# Designing a minibinder against a DUF2478 protein

Our target is a DUF2478 domain-containing protein from Paracoccaceae, and we may be looking at just one domain of it. The site is a mostly helical surface, bordered by loops and the start of the chain.

Here is the target: MQIRYICSDEERRTDAVLSAVAEGAEDLGLRLCGTVQPVDRPDAGHCDIVLALLPDFQRRSISLELPPGTVGCRLDAGALEQVVAEVQSRLEGAQALLVNKFGKQEAAGRALVPVIGEACARGLPVLVGVAPQWREAFLGFAGDAALPLPDDAGLALDWLRQSCLARI

And here is our starting binder, a 78-residue miniprotein that faces the site with helices 3 and 4: MTVDEAYEEIMKADDPEFREFVERVYELYKATPKSDKEDLKLFQFIFTYLLFRAKSGEKIPSSEKERIAKALEKSFRP

A model of the two together, with the target as the first chain:
């Protein structure tokens, strides 16, 4: 059973590290399942929450479309549920699960938490990005099963590769 | 919280189908050798997860319960 997490002081740093890990894993031929948050949308004019679904990096918006000039983001719960269902359907063929963020929804037991539960039941290695304010909730949820990794894409990819090979 | 403590809390739920599912997982846990630290850590996580889901107030879909049970039984059956 292997759960690792990355929790940088800056959320965008965690997103960048996880995106780099996902790309490196695909270059190595590892079959990933899960989500990353793309870092290439800094100036959309509106707050827009986009996830890229692994392994093909297809993008899904999980925020509501709001009128121009609206401040802040609103989560599209239906779109998020569809993302969760799609990730769950892909676990069967995966070598590892990547979860972009354990945040407010996950601390309440929703969103990607059931995906983590099923991945663990399948014996998959799991790498989780953790928002700084939710680190204590994540450790309370995962207990002694979860260990930290540095916010370094090379080191995290090395762990992921080794964990996938140990399963063979 | 130990697996046994989480199990006792979960079994207080007023949901017979959920209790039956959790008993099925608990039997796999009891059959797991105590010397197998990695497998015992998995069950610690799974029971923490199930307790967390029980407290959420939403029922776990039957399809999810079957996927979890199937995966664990494939991994831990002799």
């Amino acid at each position: 059973m292997q759960i690792r997490y990355i929790c940088s002081d800056e959320e965008r740093r965690t997103d960048a590290v996880l995106s780099a890990v996902a790309e490196g894993a695909e270059d190595l031929g590892l079959r990933l399942c899960g989500t990353v948050q793309p870092v290439d949308r800094p100036d959309a004019g509106h707050c827009d929450i986009v996830l890229a679904l692994l392994p093909d990096f297809q993008r899904r918006s999980i925020s509501l479309e709001l009128p121009p000039g609206t401040v802040g983001c609103r989560l599209d719960a239906g779109a998020l549920e569809q993302v969760v269902a799609e990730v769950q359907s892909r676990l069967e063929g995966a070598q590892a699960l990547l979860v972009n963020k354990f945040g407010k929804q996950e601390a309440a037991g929703r969103a990607l938490v059931p995906v983590i539960g099923e991945a663990c039941a399948r014996g998959l290695p799991v790498l989780v990005g953790v928002a700084p304010q939710w680190r204590e909730a994540f450790l309370g949820f995962a207990g002694d099963a979860a260990l930290p990794l540095p916010d370094d894409a090379g080191l995290a990819l090395d762990w992921l590769r080794q964990s996938c090979l140990a399963r063979i | 919280m130990t697996v046994d403590e989480a199990y006792e809390e979960i079994m207080k739920a007023d949901d017979p189908e959920f209790r039956e599912f959790v008993e099925r997982v608990y039997e796999l846990y009891k059959a797991t050798p105590k010397s197998d630290k990695e497998d015992l850590k998995l069950f610690q996580f799974i029971f923490t997860y199930l307790l967390f889901r029980a407290k959420s107030g939403e029922k776990i879909p039957s399809s999810e319960k079957e996927r979890i049970a199937k995966a664990l039984e494939k991994s831990f059956r002799p």

Every structure and binding outcome you will meet comes from a prediction model, not from measurement. Each round edits the best design so far, which I call the reference, and is compared with it.

## Helix 3 and the loop after it

Round 1 is p.Tyr49Met. The binder's Tyr49, in helix 3, rests on target Val113, Pro114, Gly117 and Phe141. When this edit is introduced, the predicted complex is weaker, and we keep the starting design. The model cannot place the variant reliably. Perhaps a flexible methionine covers that patch less well than a flat ring.

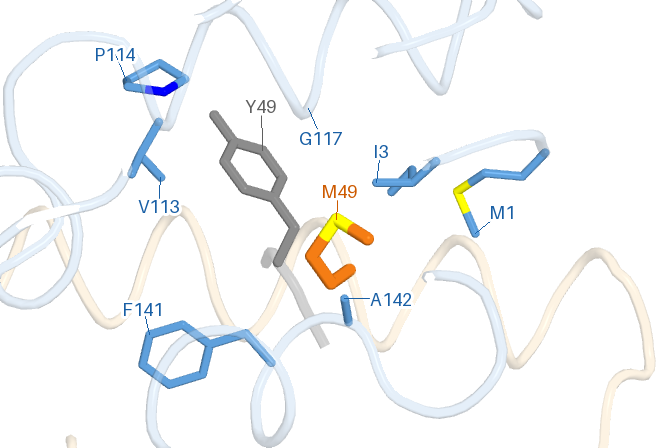
Here is p.Tyr49Met near target Val113, Pro114, Gly117 and Phe141, with the old side chain gray, the new one orange and target residues blue. These views use one predicted model apiece and draw its polar contacts as dashes; the text counts only contacts that most of the models share.

In round 2 the binder is changed by p.Leu42Ile, at a helix 3 leucine that touches target Met1 and Cys120. What follows for predicted binding is impairment, so the reference stays. No dependable pose emerges. Isoleucine is just as greasy but branches nearer the backbone, which suggests that shape matters here.

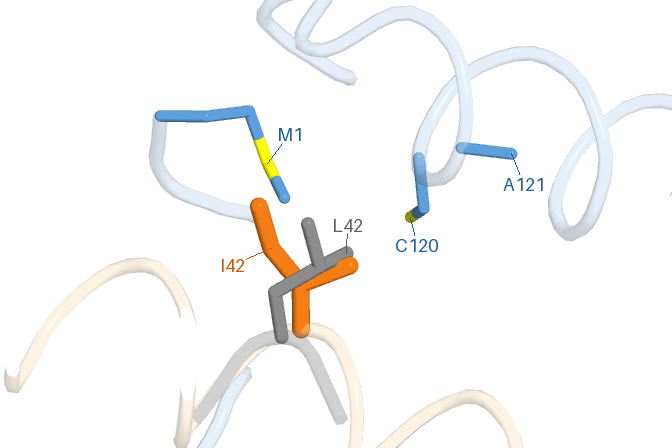
This is p.Leu42Ile beside target Met1, Cys120 and Ala121.

Round 3 takes us into the loop after helix 3 with p.Glu58Val, where the glutamate has no steady partner on the target. From what the model says, the edit likely enhances binding, and it becomes our reference. Val58 only grazes target Ala108 and Arg110. Meanwhile, binder Leu42 lets go of Cys120, Phe45 of Ile3, and Ile68 of Glu118, so the contacts do not really explain the gain.

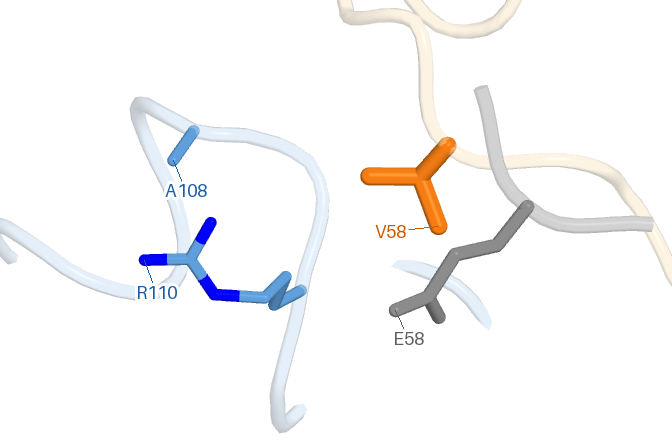
We see p.Glu58Val with target Ala108 and Arg110.

## The Met1 edge and the aromatic face

For round 4 I flag p.Glu38Val/p.Leu42Trp, both in helix 3. Binder Glu38 hydrogen-bonds to the backbone of target Met1, and Leu42 leans on that same residue. This variant is probably far looser than the reference and is dropped. Its position on the target is uncertain. Valine's side chain cannot make the hydrogen bond, and tryptophan may crowd the spot, but we cannot separate those effects.

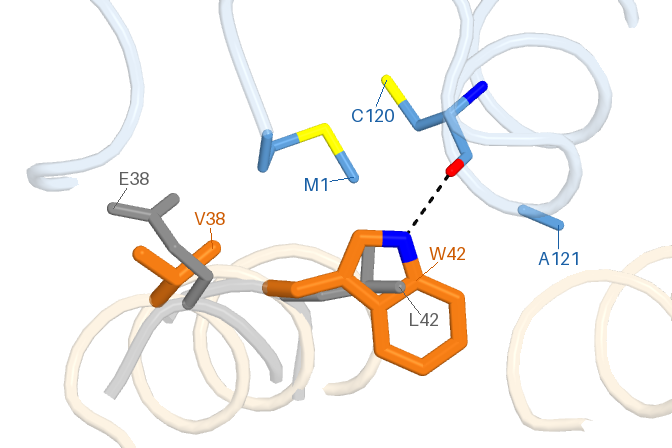
The pair p.Glu38Val/p.Leu42Trp appears with target Met1, Cys120 and Ala121.

Round 5 combines p.Glu38Asp/p.Ser56Met/p.Arg67Glu. Besides Glu38 and its bond to Met1, this involves binder Ser56, which brushes target Ala108 and Gly109 from helix 3. Arg67, in helix 4, hydrogen-bonds to target Gln88 and lies against Glu118 in a salt bridge. With these edits introduced, the modelled complex is much weaker, and we leave them behind. There is no trustworthy pose to inspect. Putting a negative charge beside Glu118 is a plausible cause, though either companion edit could contribute.

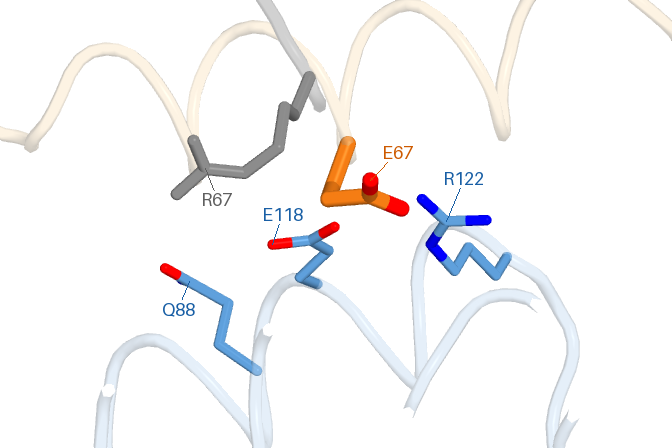
Here p.Arg67Glu is laid onto the earlier design's pose, by target Gln88, Glu118 and Arg122.

In round 6 the binder is changed by p.Tyr49Ser. In the present reference, that tyrosine sits on target Gly117 and Phe141. What follows is a large predicted impairment, and we keep tyrosine. The model settles on no arrangement. Serine offers a hydroxyl without the ring, so I infer that a hydroxyl alone is not enough.

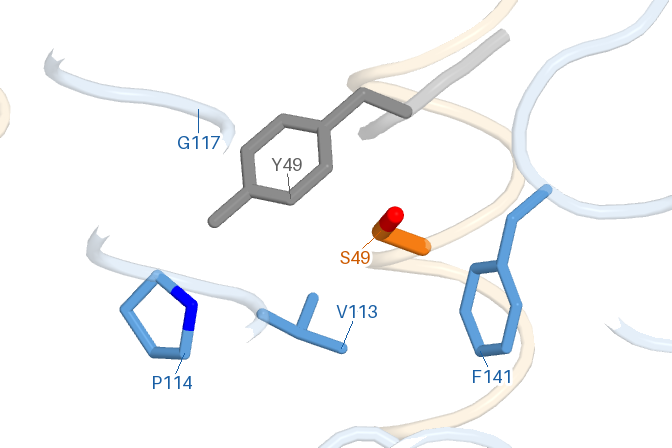
This shows p.Tyr49Ser with target Val113, Pro114, Gly117 and Phe141.

Round 7 is p.Phe52Tyr, one turn further along helix 3, where the phenylalanine meets target Ala107, Gly109, Val113 and Phe141. The model says this likely diminishes binding a great deal, so the reference is unchanged. It gives no reliable docking. An added hydroxyl needs room and a partner, and in this version of the binder it may not find them.

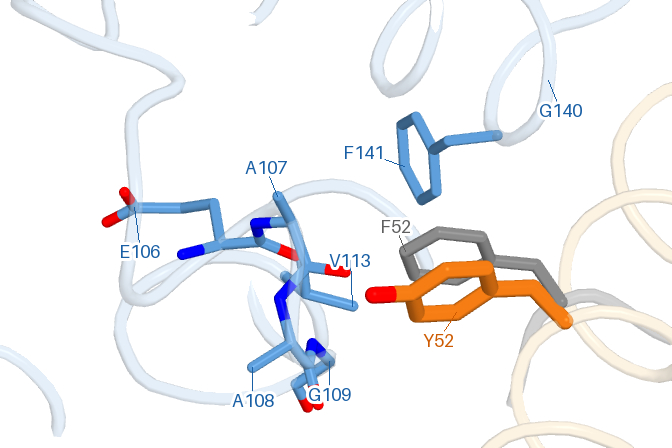
Laid onto the earlier design's pose, p.Phe52Tyr appears among target Ala107, Gly109, Val113 and Phe141.

For round 8, consider p.Tyr49Trp, again replacing the ring over target Gly117 and Phe141. It is probably far looser than the reference, and we set it aside. The pose is unresolved. With methionine, serine and now tryptophan all falling short, the patch seems to suit tyrosine's particular size and shape.

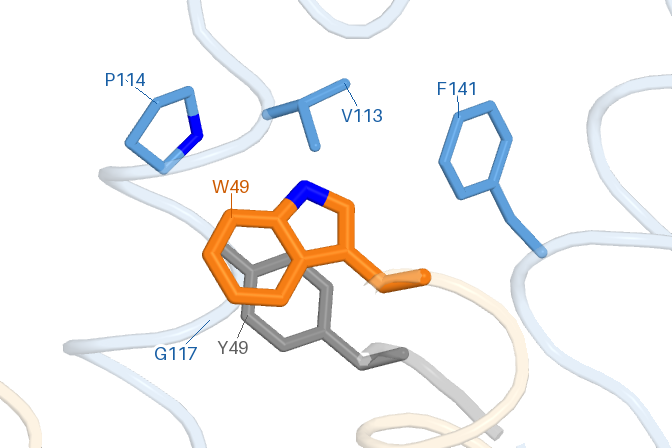
Here is p.Tyr49Trp beside target Val113, Pro114, Gly117 and Phe141.

Round 9 makes p.Glu38Thr, on its own, at the glutamate bonded to the backbone of target Met1. When it is introduced, the computed complex is much weaker, so glutamate stays. We get no credible placement. Threonine can hydrogen-bond, but it may be too short to reach, and its branching is less comfortable in a helix.

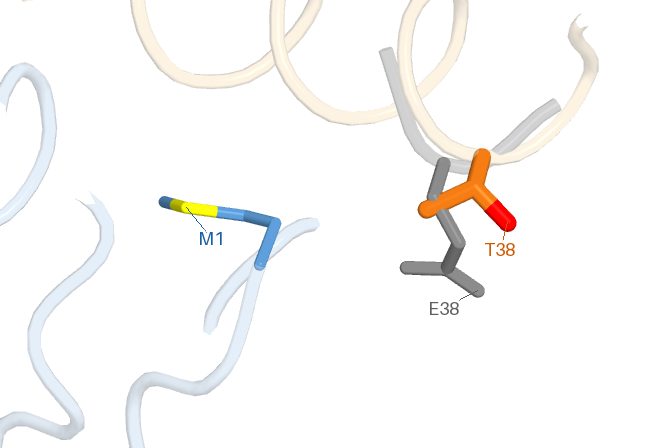
We see p.Glu38Thr laid onto the earlier design's pose, with target Met1.

## Helix 4 and its neighbors on helix 3

In round 10 the binder is changed by p.Leu72Glu, at a helix 4 leucine resting on target Ala121. A large impairment of predicted binding follows, and the edit is discarded. The model cannot seat this variant. An alanine's methyl group offers nothing to a carboxylate, so covering that charge would presumably be costly.

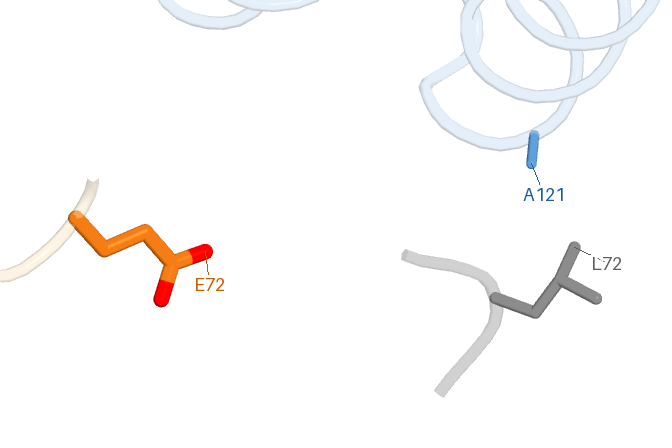
This is p.Leu72Glu laid onto the earlier design's pose, next to target Ala121.

Round 11 is p.Arg67His, replacing the helix 4 arginine that engages target Gln88 and Glu118. By the model's account it likely diminishes binding sharply, and we retain arginine. No convincing complex appears. Histidine is shorter and mostly neutral, so it probably cannot sustain the salt bridge.

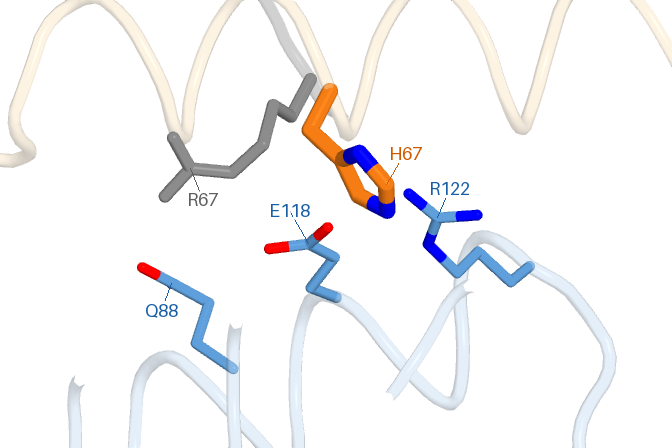
Laid onto the earlier design's pose, p.Arg67His is shown with target Gln88, Glu118 and Arg122.

In round 12 I flag p.Phe45Leu. This helix 3 ring nestles among target Met1, Cys120, Phe141, Ala142 and Ala145. The variant is probably far looser than the reference, which stands. Its docking is uncertain, but leucine may well leave this broad nonpolar pocket underfilled.

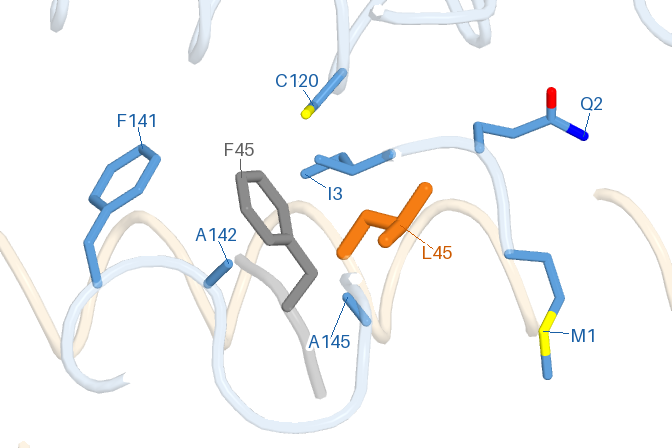
Here p.Phe45Leu appears among target Met1, Ile3, Cys120, Phe141, Ala142 and Ala145.

Round 13 pairs p.Glu38Arg/p.Arg67His, at the binder residues that hold target Met1 on one side and Gln88 and Glu118 on the other. With both introduced, the predicted complex is weaker, and neither is kept. The binder adopts a different pose. Arg38 hydrogen-bonds to the Met1 backbone and lies against target Asp144, while His67 has no lasting contact. The loss is milder than with p.Arg67His alone, so Arg38 may partly compensate, perhaps through its long reach.

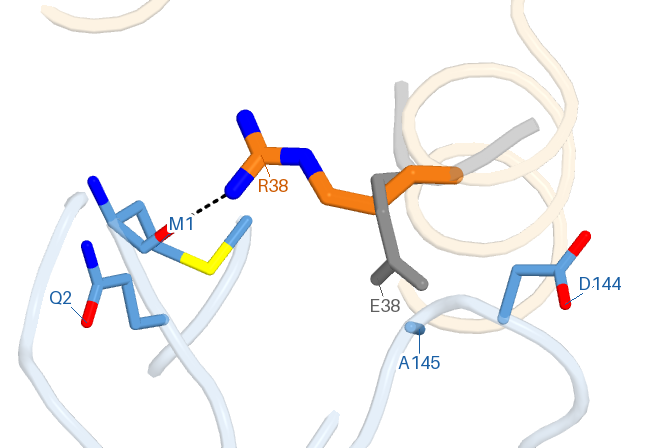
We see p.Glu38Arg, with the old binder laid onto the new pose, near target Met1, Asp144 and Ala145.

In round 14 the binder is changed by p.Phe52Leu/p.Arg53Ser in helix 3. Phe52 contacts target Ala107, Gly109, Val113 and Phe141, while Arg53 just skims Gly109, Val113 and Pro114. Predicted binding is heavily impaired, and the reference holds. The model finds no secure fit. Both side chains shrink, which could strip away packing, but we cannot apportion the blame.

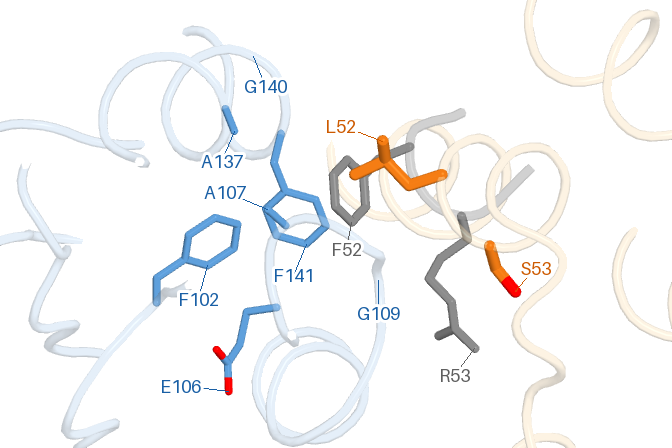
The pair p.Phe52Leu/p.Arg53Ser is drawn with target Ala107, Gly109, Ala137 and Phe141.

Round 15 brings p.Phe45Tyr/p.Tyr49Arg/p.Arg53Lys along helix 3. These replace the ring in the pocket by target Met1 and Cys120, the ring over Gly117 and Phe141, and the light touch near Pro114. From what the model says, the set likely diminishes binding greatly, and it goes no further. Without a reliable pose, I can only suspect that a new hydroxyl and a new charge suit this nonpolar surface poorly.

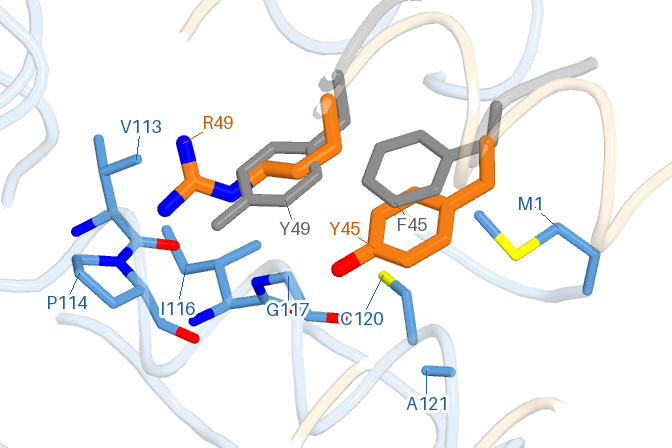
Here p.Phe45Tyr/p.Tyr49Arg is laid onto the earlier design's pose, by target Met1, Val113, Pro114, Gly117 and Cys120.

## Around the rim of the site

For round 16, take p.Gln44Lys/p.Ser75Gln. Binder Gln44, in helix 3, makes no regular target contact, and Ser75, in helix 4, only just reaches target Ala121. The pair is probably tighter than the reference and takes its place. Lys44 also stays clear of the target, while Gln75 hydrogen-bonds to the Ala121 backbone. Glutamine's extra length is an appealing explanation, although neither edit is tested alone.

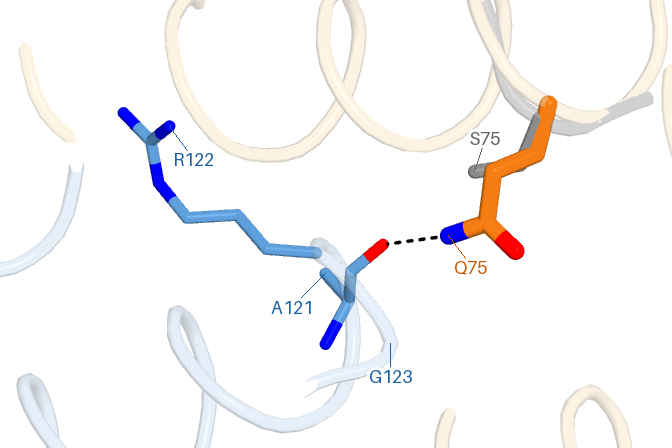
This shows p.Ser75Gln with target Ala121, Arg122 and Gly123.

Round 17 is p.Asp39Leu, at a helix 3 aspartate with no steady target contact. When it is introduced, the predicted complex is much tighter, and we have a new reference. Leu39 has no steady contact either, so the interface offers no direct explanation. Leucine favors helices more than aspartate does, and it may stabilize the helix that presents the aromatic rings.

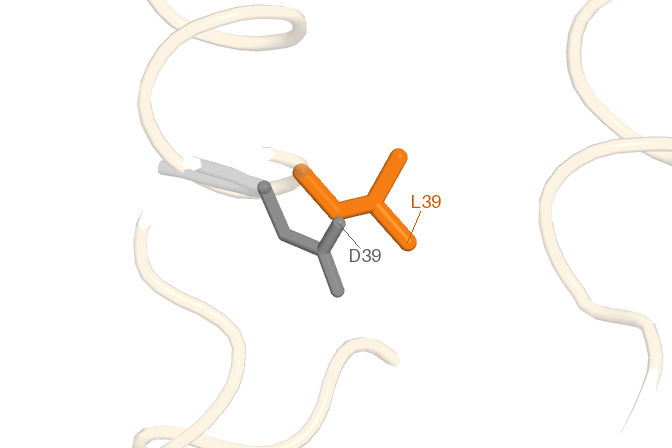
Here is p.Asp39Leu, with no target residue close enough to be drawn.

In round 18 the binder is changed by p.Asp36Asn/p.Phe47Ile/p.Phe52Tyr. Asp36, in a loop, and Phe47, in helix 3, have no consistent target partners, while Phe52 sits against target Ala107, Gly109, Val113 and Phe141. What follows for predicted binding is enhancement, and all three edits are carried forward.

Asn36 and Ile47 remain out of steady contact. Tyr52 gives up Val113, keeps the other partners and hydrogen-bonds to the backbone of Phe141. Elsewhere, binder Lys41 gains packing on target Ala145, Leu42 on Met1 and Phe45 on Ile3, while Arg67 loses packing on Gln88. Remember that p.Phe52Tyr alone fared badly in round 7. Its effect appears to depend on the surrounding sequence, and no single edit can take the credit here.

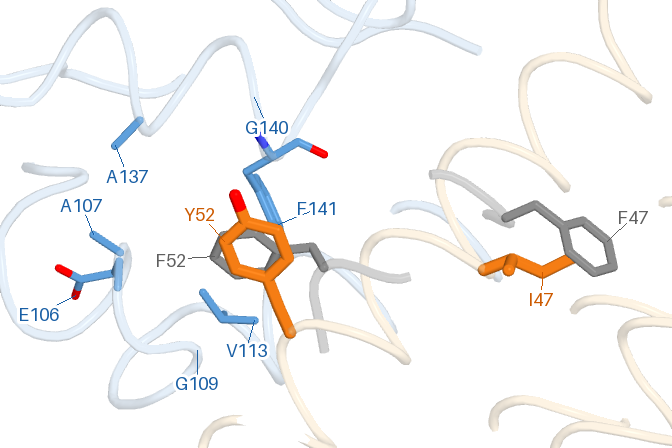
We see p.Phe47Ile/p.Phe52Tyr with target Ala107, Gly109, Val113 and Phe141.

## What this target wants from a binder

That last reference is our best design overall, carrying p.Asp36Asn/p.Asp39Leu/p.Gln44Lys/p.Phe47Ile/p.Phe52Tyr/p.Glu58Val/p.Ser75Gln. It is predicted to bind far better than the start, with a confidently modelled interface.

Here is its sequence: MTVDEAYEEIMKADDPEFREFVERVYELYKATPKSNKELLKLFKFIITYLLYRAKSGVKIPSSEKERIAKALEKQFRP

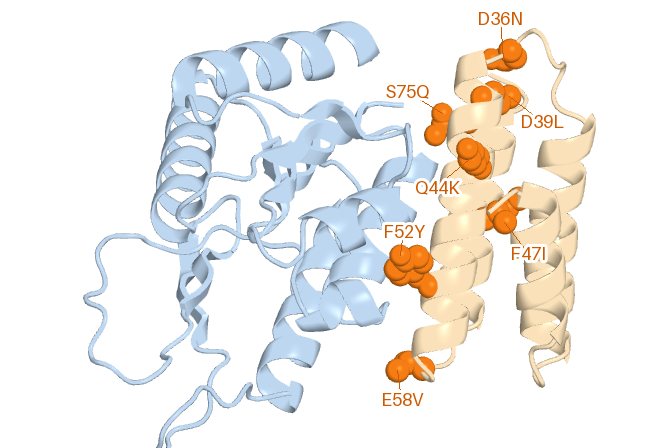
The whole final complex shows the target in pale blue, the binder in pale orange and the side chains that differ from the start as orange spheres.

The predictions favor an aromatic stripe on binder helix 3, gathered around target Phe141. That means phenylalanine at 45 in the pocket by Met1 and Cys120, tyrosine at 49 over Gly117, and a ring at 52, where tyrosine succeeds only alongside other edits. Beside the stripe, they favor leucine at 42 and a long polar side chain at 38, with glutamate the best tried.

On binder helix 4, they favor arginine at 67 against target Glu118 and a nonpolar leucine at 72 on Ala121. Glutamine at 75 can reach the backbone of Cys120 and Ala121, though it is only tried in a pair. Positions with little or no target contact matter too, as the predicted gains from replacing acidic residues with Leu39 and Val58 show.

What the predictions discourage is shrinking the rings, enlarging the one at 49, shortening the side chain at 38, placing a charge against Ala121 or giving up the salt bridge to Glu118.